# Fitting a nanobody to a DUF3247 family protein

How can a binder grip a surface that mixes small nonpolar groups, aromatic rings and acids? This site on a DUF3247 family protein spreads all three across helices, loops and a strand. Covering nonpolar atoms releases water, but buried polar atoms need new partners.

Target: MPKYAPHVYTEQAQIATLEHWVKLLDGQERVRIELDDGSMIAGTVAVRPTIQTYRDEQEREGSNGQLRIDHLDASQEPQWIWMDRIVAVHPMPLGAPQVMP

Starting nanobody: EVQLLESGGGEVQPGGSLRLSCAASGFTFSRSTMSWYRQAPGKQREWVSIILRDGTTLYAESVKGRFTISRDNAKNTLYLQMSSLRAEDTAVYYCARLGFPGGGGSSDSLPTYWGQGTLVTVKP

A model of the two together, with the target as the first chain:
Amino acid sequence: MPKYAPHVYTEQAQIATLEHWVKLLDGQERVRIELDDGSMIAGTVAVRPTIQTYRDEQEREGSNGQLRIDHLDASQEPQWIWMDRIVAVHPMPLGAPQVMP
Amino acid sequence: EVQLLESGGGEVQPGGSLRLSCAASGFTFSRSTMSWYRQAPGKQREWVSIILRDGTTLYAESVKGRFTISRDNAKNTLYLQMSSLRAEDTAVYYCARLGFPGGGGSSDSLPTYWGQGTLVTVKP
Repeated sequence: MPKYAPHVYTEQAQIATLEHWVKLLDGQERVRIELDDGSMIAGTVAVRPTIQTYRDEQEREGSNGQLRIDHLDASQEPQWIWMDRIVAVHPMPLGAPQVMP
Repeated sequence: EVQLLESGGGEVQPGGSLRLSCAASGFTFSRSTMSWYRQAPGKQREWVSIILRDGTTLYAESVKGRFTISRDNAKNTLYLQMSSLRAEDTAVYYCARLGFPGGGGSSDSLPTYWGQGTLVTVKP
């Protein structure tokens, strides 16, 4: 069964950007992620994301990835984010002061 | 409207250096992902380098270590410093404002704006 994503990417620059996010998110520590709508998400990355082949709703093939963020408040459900929404990743080692604005 | 104007191309000997510039207007330059592409005669356009909103730079393997992308947000100008030039670097170089990341679209759904190009010729 093909996997589906809202968007897919075939350009080398786009794929290189997605792979760069994978490298930054390949950490065992807290991250703060800026999204394309201006929002920020903070949490932990327990599972290293992967760039995979998807199809969009027009059946075009290309690359994207899904990122799972586990919230710092364990009572919240994990959040899944399409990686093409990421505009910045800020790794935050455990023990670093928490800055909220 | 969006305008991208490349300059700095020309003829150079193998092993030489050139600095390309791209003057940008019509959009918020400092918040944009900017890139360089190139197209040799008879070949497909290929990616050269990208500079992300946060200043991170990435390079195609073929130019890594020889080319440096940079930007001056105060002057709305993108640069490509090329050194150790080789015959295979001969191409028209294009400045681009990429519609990704942050746009959430496929390559077909978000506009990428291209400059007119500047020719770099590395003599054999």

All structures and binding outcomes here are computed, and none comes from an assay. Numbering is sequential along each chain. Substituted residues belong to the binder, and their contact partners to the target. Each mutant is built on and compared with the reference, the best design so far.

## Leu52Asn and Arg53Gln

In CDR2, Leu52 rests against target Thr17 and Trp21, and Arg53 against Val87. What happens when both become amides?

Prediction: Binding is expected to be far weaker. The model finds no reliable placement, possibly because asparagine cannot replace leucine's nonpolar contact.

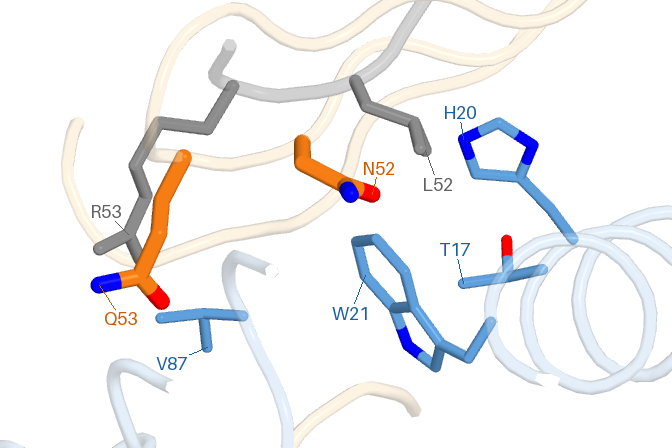
Leu52Asn and Arg53Gln (old side chains gray, new orange) appear with target Thr17, His20, Trp21 and Val87 (blue). In every panel, a dashed line is a polar contact in that particular model; the text counts only contacts that most of the models share.

## Thr33Tyr and Phe100Leu

Thr33 in CDR1 has no regular partner, while Phe100 in CDR3 touches target Tyr9, Gln14, Thr17, Leu18 and Asp84. What follows from adding one ring and removing another?

Prediction: Affinity is expected to rise greatly, and this becomes the reference. Tyr33 hydrogen-bonds to the Ile86 backbone, and Leu100 retains Tyr9, Gln14 and Thr17. The binder shifts, bringing its Tyr37 and Leu98 onto Ala13 and bonding its Gly99 backbone to Gln14. Either substitution could drive this reseating.

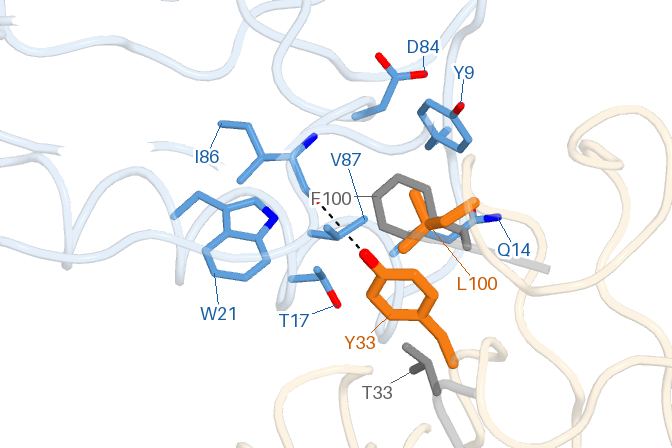
Thr33Tyr and Phe100Leu appear with target Tyr9, Gln14, Thr17 and Ile86.

## Tyr33Asp, Leu98Phe and Ser109Asp

Tyr33 bonds to target Ile86, Leu98 meets Ala13 and Gln14, and Ser109 lacks a steady partner. How do two acids and a ring fare?

Prediction: The set is predicted to be very damaging. Phe98 keeps leucine's partners, but neither aspartate engages. The binder moves, losing contacts from its Tyr37, Gly99 and Pro101. Aspartate probably cannot reproduce tyrosine's reach or hydrogen-bond donation.

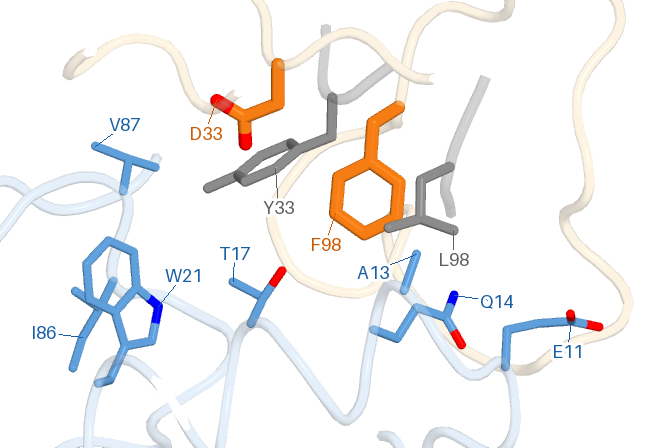
Tyr33Asp and Leu98Phe are shown with target Ala13, Gln14 and Ile86.

## Arg31Trp, Leu52Gly and Arg53Lys

Arg31 grazes target Asp36, Leu52 covers Thr17 and Trp21, and Arg53 meets Val87. What does redistributing their bulk do?

Prediction: By the model, this mutant is far less likely to bind. No dependable complex emerges, plausibly because glycine leaves Trp21 uncovered.

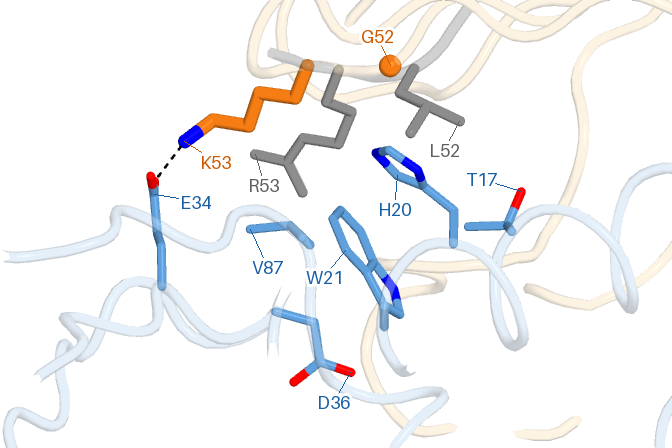
Leu52Gly and Arg53Lys appear with target Thr17, Trp21 and Val87.

## Gly99Tyr and Gly102Thr

The Gly99 backbone bonds to target Gln14, and Gly102 brushes Asp36. What if both acquire side chains?

Prediction: The pair is expected to reduce affinity. Tyr99 loses the bond and Thr102 stays marginal, while binder Tyr33 releases Ile86 and Pro101 leaves Asp84. The loop may need glycine's conformational freedom.

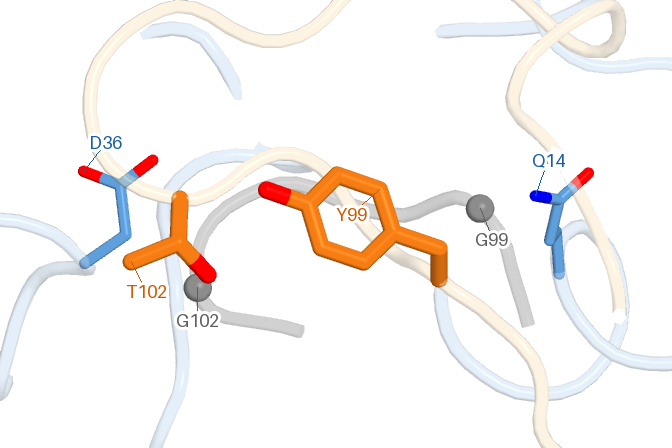
Gly99Tyr and Gly102Thr are drawn with target Gln14 and Asp36.

## Tyr33Ala and Ser106Asp

Tyr33 bonds to the target's Ile86 backbone, whereas Ser106 makes no lasting contact. What comes of trimming one and charging the other?

Prediction: The pair is predicted to be advantageous and is carried forward. Neither new residue holds the target, though binder Asp54 now meets Ala88. The contacts do not readily explain the gain, but the tyrosine bond is evidently dispensable.

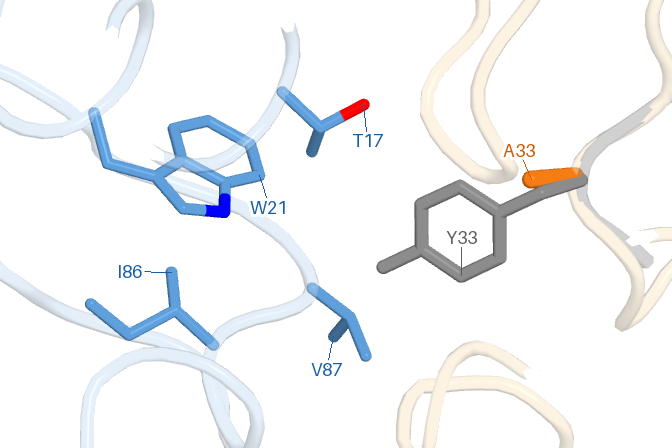
Tyr33Ala appears with target Thr17, Trp21, Ile86 and Val87.

## Leu52Phe, Gly104Thr and Asp108Tyr

Leu52 lies on target Thr17 and Trp21, Gly104 has no steady partner, and Asp108 skims His7. How are larger residues received?

Prediction: The mutant is predicted to bind much more weakly. Phe52 trades Trp21 for His20, Thr104 stays unengaged, and Tyr108 grazes Asp36. The shifted binder gains a salt bridge from its Arg31 to Glu34, but its Tyr37 loses hydrogen bonds to Glu11, Gln12 and Ala13. Added bulk may displace the framework.

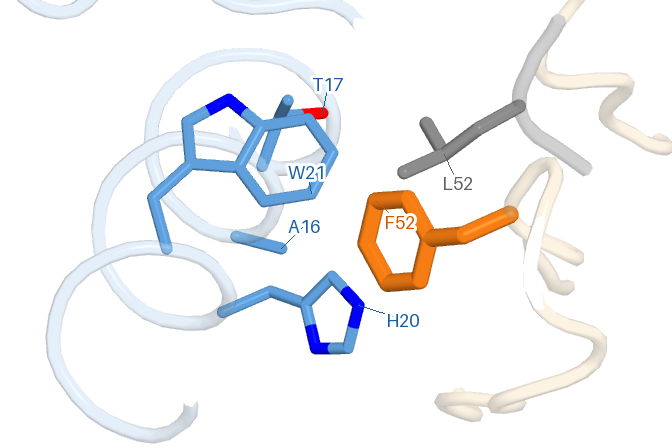
Leu52Phe is shown with target Ala16, Thr17, His20 and Trp21.

## Arg53Ile and Pro101Trp

Arg53 lightly touches target Glu34, Asp36 and Val87, and Pro101 sits against Tyr9 and Asp84. What does more hydrophobic surface bring?

Prediction: Modelled binding is weaker. Ile53 contacts Val87, Trp101 adds Gln14 and Thr17, and binder Arg31 pairs with Glu34. However, binder Leu100 loses Gln14 and Tyr37 its Gln12 bond, suggesting that new contacts compete with existing ones.

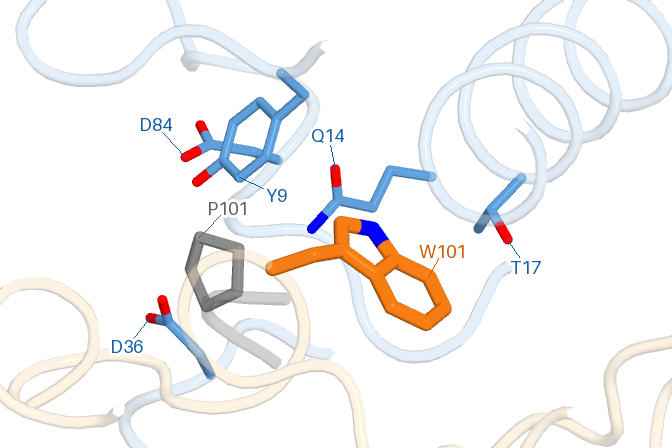
Pro101Trp appears with target Tyr9, Gln14, Thr17 and Asp84.

## Thr56Asn, Leu98Gln and Pro101Tyr

Thr56 touches target His20, Leu98 meets Ala13 and Gln14, and Pro101 meets Tyr9 and Asp84. What do new polar groups do?

Prediction: They are expected to reduce affinity sharply. Asn56 keeps His20, and Gln98 only skims Glu11 and Ala13. Tyr101 bonds to the Gln14 backbone and touches Thr17, while binder Tyr37 loses its Gln12 bond. Losing proline's rigidity may contribute.

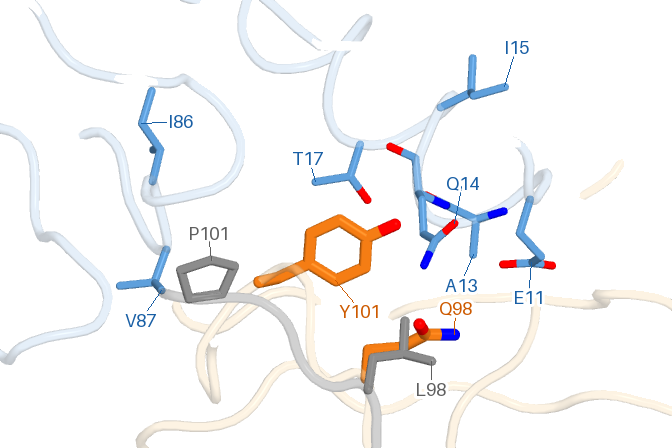
Leu98Gln and Pro101Tyr appear with target Ala13, Gln14 and Thr17, the old binder overlaid on the new pose.

## Leu58Asn and Leu100Pro

Leu58 covers target Ala16 and His20, and Leu100 covers Tyr9, Gln14 and Thr17. How do an amide and a proline compare?

Prediction: Binding is far less likely, by the model, with no trustworthy pose. Both substitutions probably remove useful nonpolar packing.

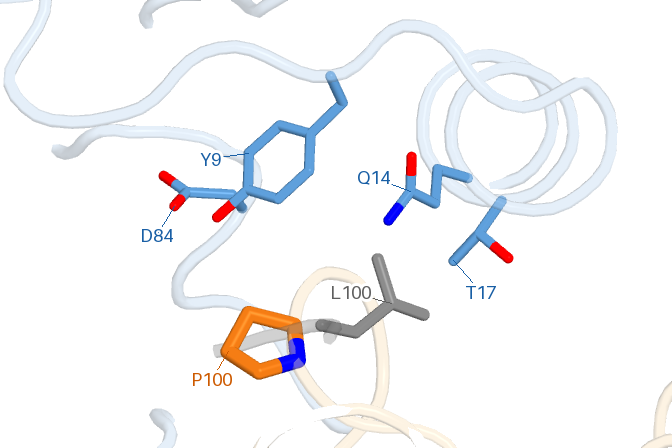
Leu100Pro is drawn with target Tyr9, Gln14, Thr17 and Asp84.

## Asp54Met, Leu58Tyr and Pro101His

Asp54 meets target Ala88, Leu58 touches Ala16 and His20, and Pro101 touches Tyr9 and Asp84. What if all three grow?

Prediction: The combination is predicted to be severely damaging. Crowding is possible, but without a credible complex the cause remains unclear.

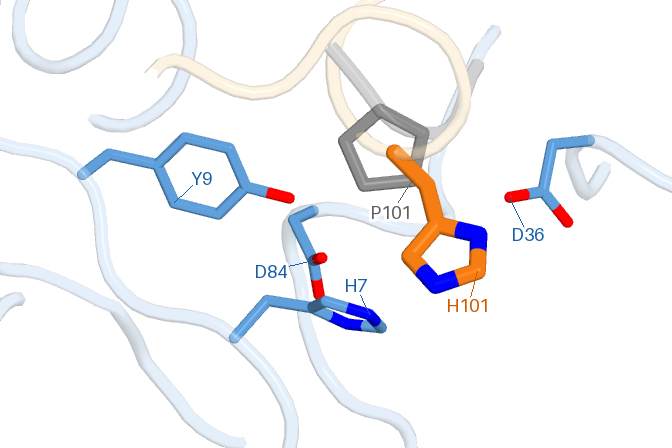
Pro101His appears with target His7, Tyr9, Asp36 and Asp84.

## Ala33Tyr, Leu98Pro and Gly103Ser

Ala33 and Gly103 lack steady partners, while Leu98 contacts target Ala13 and Gln14. What happens when tyrosine returns beside a more constrained CDR3?

Prediction: This mutant is predicted to bind more tightly and becomes the reference. Tyr33 regains the Ile86 bond, Pro98 grazes Ala13, and Ser103 stays unengaged. Binder Leu52 adds His20, Thr112 replaces Tyr37 in bonding to target Glu11, and Asp54 leaves Ala88. The restored bond and a preshaped loop may both help.

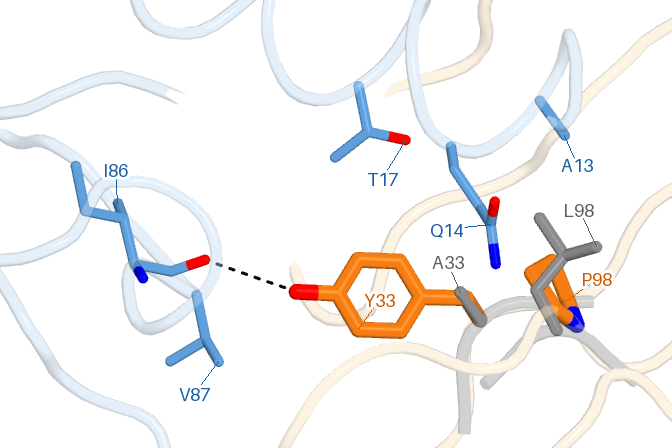
Ala33Tyr and Leu98Pro are shown with target Ala13, Gln14 and Ile86.

## Tyr33Asp and Pro101Ala

Tyr33 bonds to target Ile86, and Pro101 now rests on Asp36 and Asp84. How do smaller replacements fare?

Prediction: A large loss of affinity is expected. Asp33 disengages, although Ala101 keeps Asp84 and bonds through its backbone to Tyr9. Binder Ile50 loses Ala13, and Leu52 loses His20. An unpaired charge or a looser loop could be responsible.

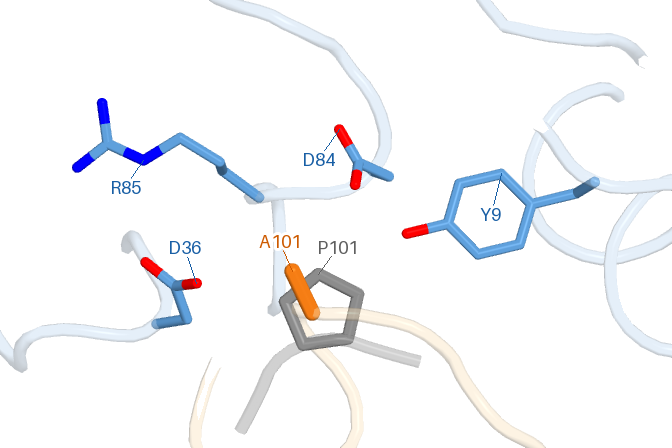
Pro101Ala appears with target Tyr9, Asp36, Asp84 and Arg85.

## Leu52Asn, Asp54Ala and Pro101Thr

Leu52 spans target Thr17, His20 and Trp21, Asp54 brushes Trp21, Val87 and Ala88, and Pro101 meets Asp36 and Asp84. What does rearranging polarity do?

Prediction: The model makes binding far less likely and gives no reliable arrangement. Lost hydrophobic contact at position 52 is again a plausible cause.

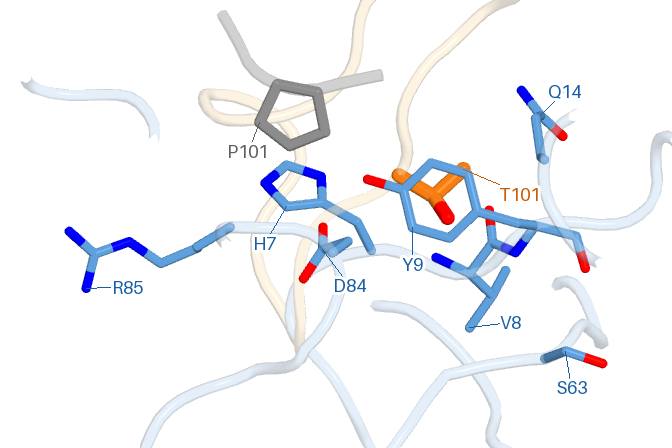
Pro101Thr, overlaid on the earlier design's pose, appears with target Tyr9, Gln14 and Asp84.

## Tyr33Leu, Gly99Leu and Gly102His

Tyr33 and Gly99 bond to target Ile86 and Gln14 respectively, and Gly102 skims Asp36. How do leucines and a histidine serve?

Prediction: Much weaker binding is predicted. Leu33 loses contact, while Leu99 and His102 merely graze Gln14 and Asp36. The binder shifts, and its Tyr37 releases Gln12 and Ala13. Hydrogen bonds appear to be surrendered without compensating packing.

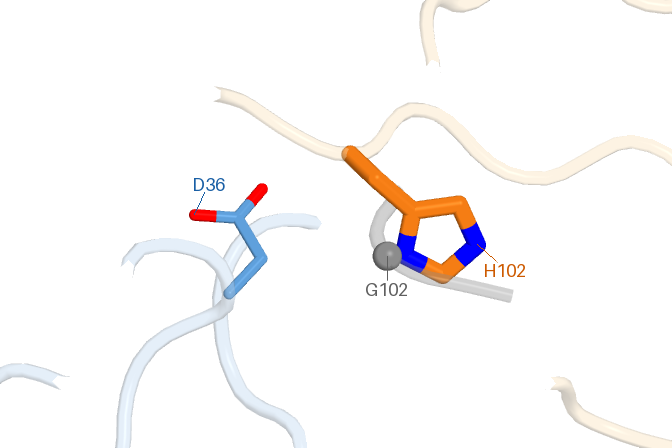
Gly102His is drawn with target Asp36.

## Leu52Asn and Leu100Val

Leu52 covers target Thr17, His20 and Trp21, and Leu100 covers Tyr9, Gln14 and Thr17. What if one turns polar and the other shortens?

Prediction: The pair is predicted to be highly damaging, leaving the pose uncertain. Every mutant containing Asn52 behaves this way, so valine's own effect is unknown.

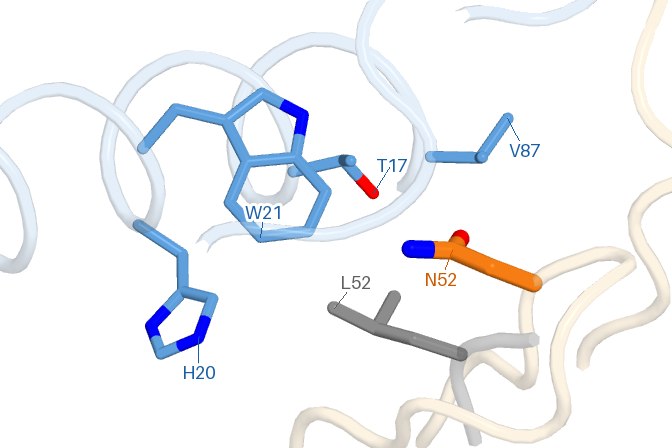
Leu52Asn appears with target Thr17, His20, Trp21 and Val87.

## Thr56Ile and Thr112Asp

Thr56 touches target His20, and Thr112 hydrogen-bonds to Glu11. What follows from replacing both threonines?

Prediction: Affinity is expected to fall steeply. Ile56 keeps His20, but Asp112 loses Glu11, probably through repulsion between acids. Binder Tyr37 releases Gln12 and Ala13, although Arg53 gains a salt bridge to Glu34.

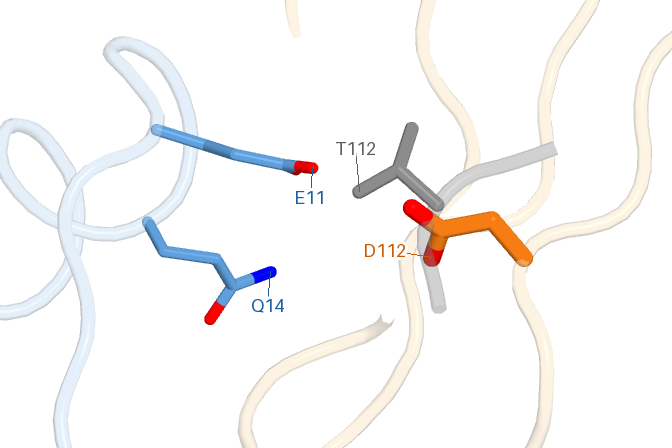
Thr112Asp is shown with target Glu11 and Gln14.

## What this target wants

The best design carries Thr33Tyr, Leu98Pro, Phe100Leu, Gly103Ser and Ser106Asp. It is predicted to bind far more tightly than the start, with a confidently modelled interface.

Final nanobody: EVQLLESGGGEVQPGGSLRLSCAASGFTFSRSYMSWYRQAPGKQREWVSIILRDGTTLYAESVKGRFTISRDNAKNTLYLQMSSLRAEDTAVYYCARPGLPGSGGDSDSLPTYWGQGTLVTVKP

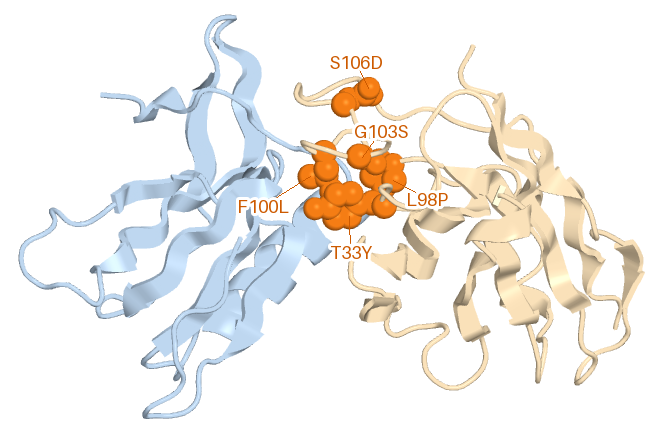
The final complex shows the target in pale blue, the binder in pale orange and the substituted side chains as orange spheres.

The predictions favor medium-sized aliphatic side chains against the target helix: Leu52 on Thr17, His20 and Trp21, Leu58 on His20, and Leu100 on Gln14, Thr17 and neighbouring Tyr9. Framework aromatics Tyr37 and Trp47 hold the helix around Gln12 and Ala13. Uncharged hydrogen-bonding groups complete the fit, with Gly99 reaching target Gln14, Thr112 reaching Glu11, and the favored but dispensable Tyr33 reaching Ile86.

They also favor keeping binder Pro101, Gly99 and Gly102, and avoiding acids at 33 and 112 or polar, tiny or aromatic residues at 52. Extra salt bridges do not rescue mutants that loosen binder Tyr37. Because the substitutions come in groups, each single-position preference remains an inference.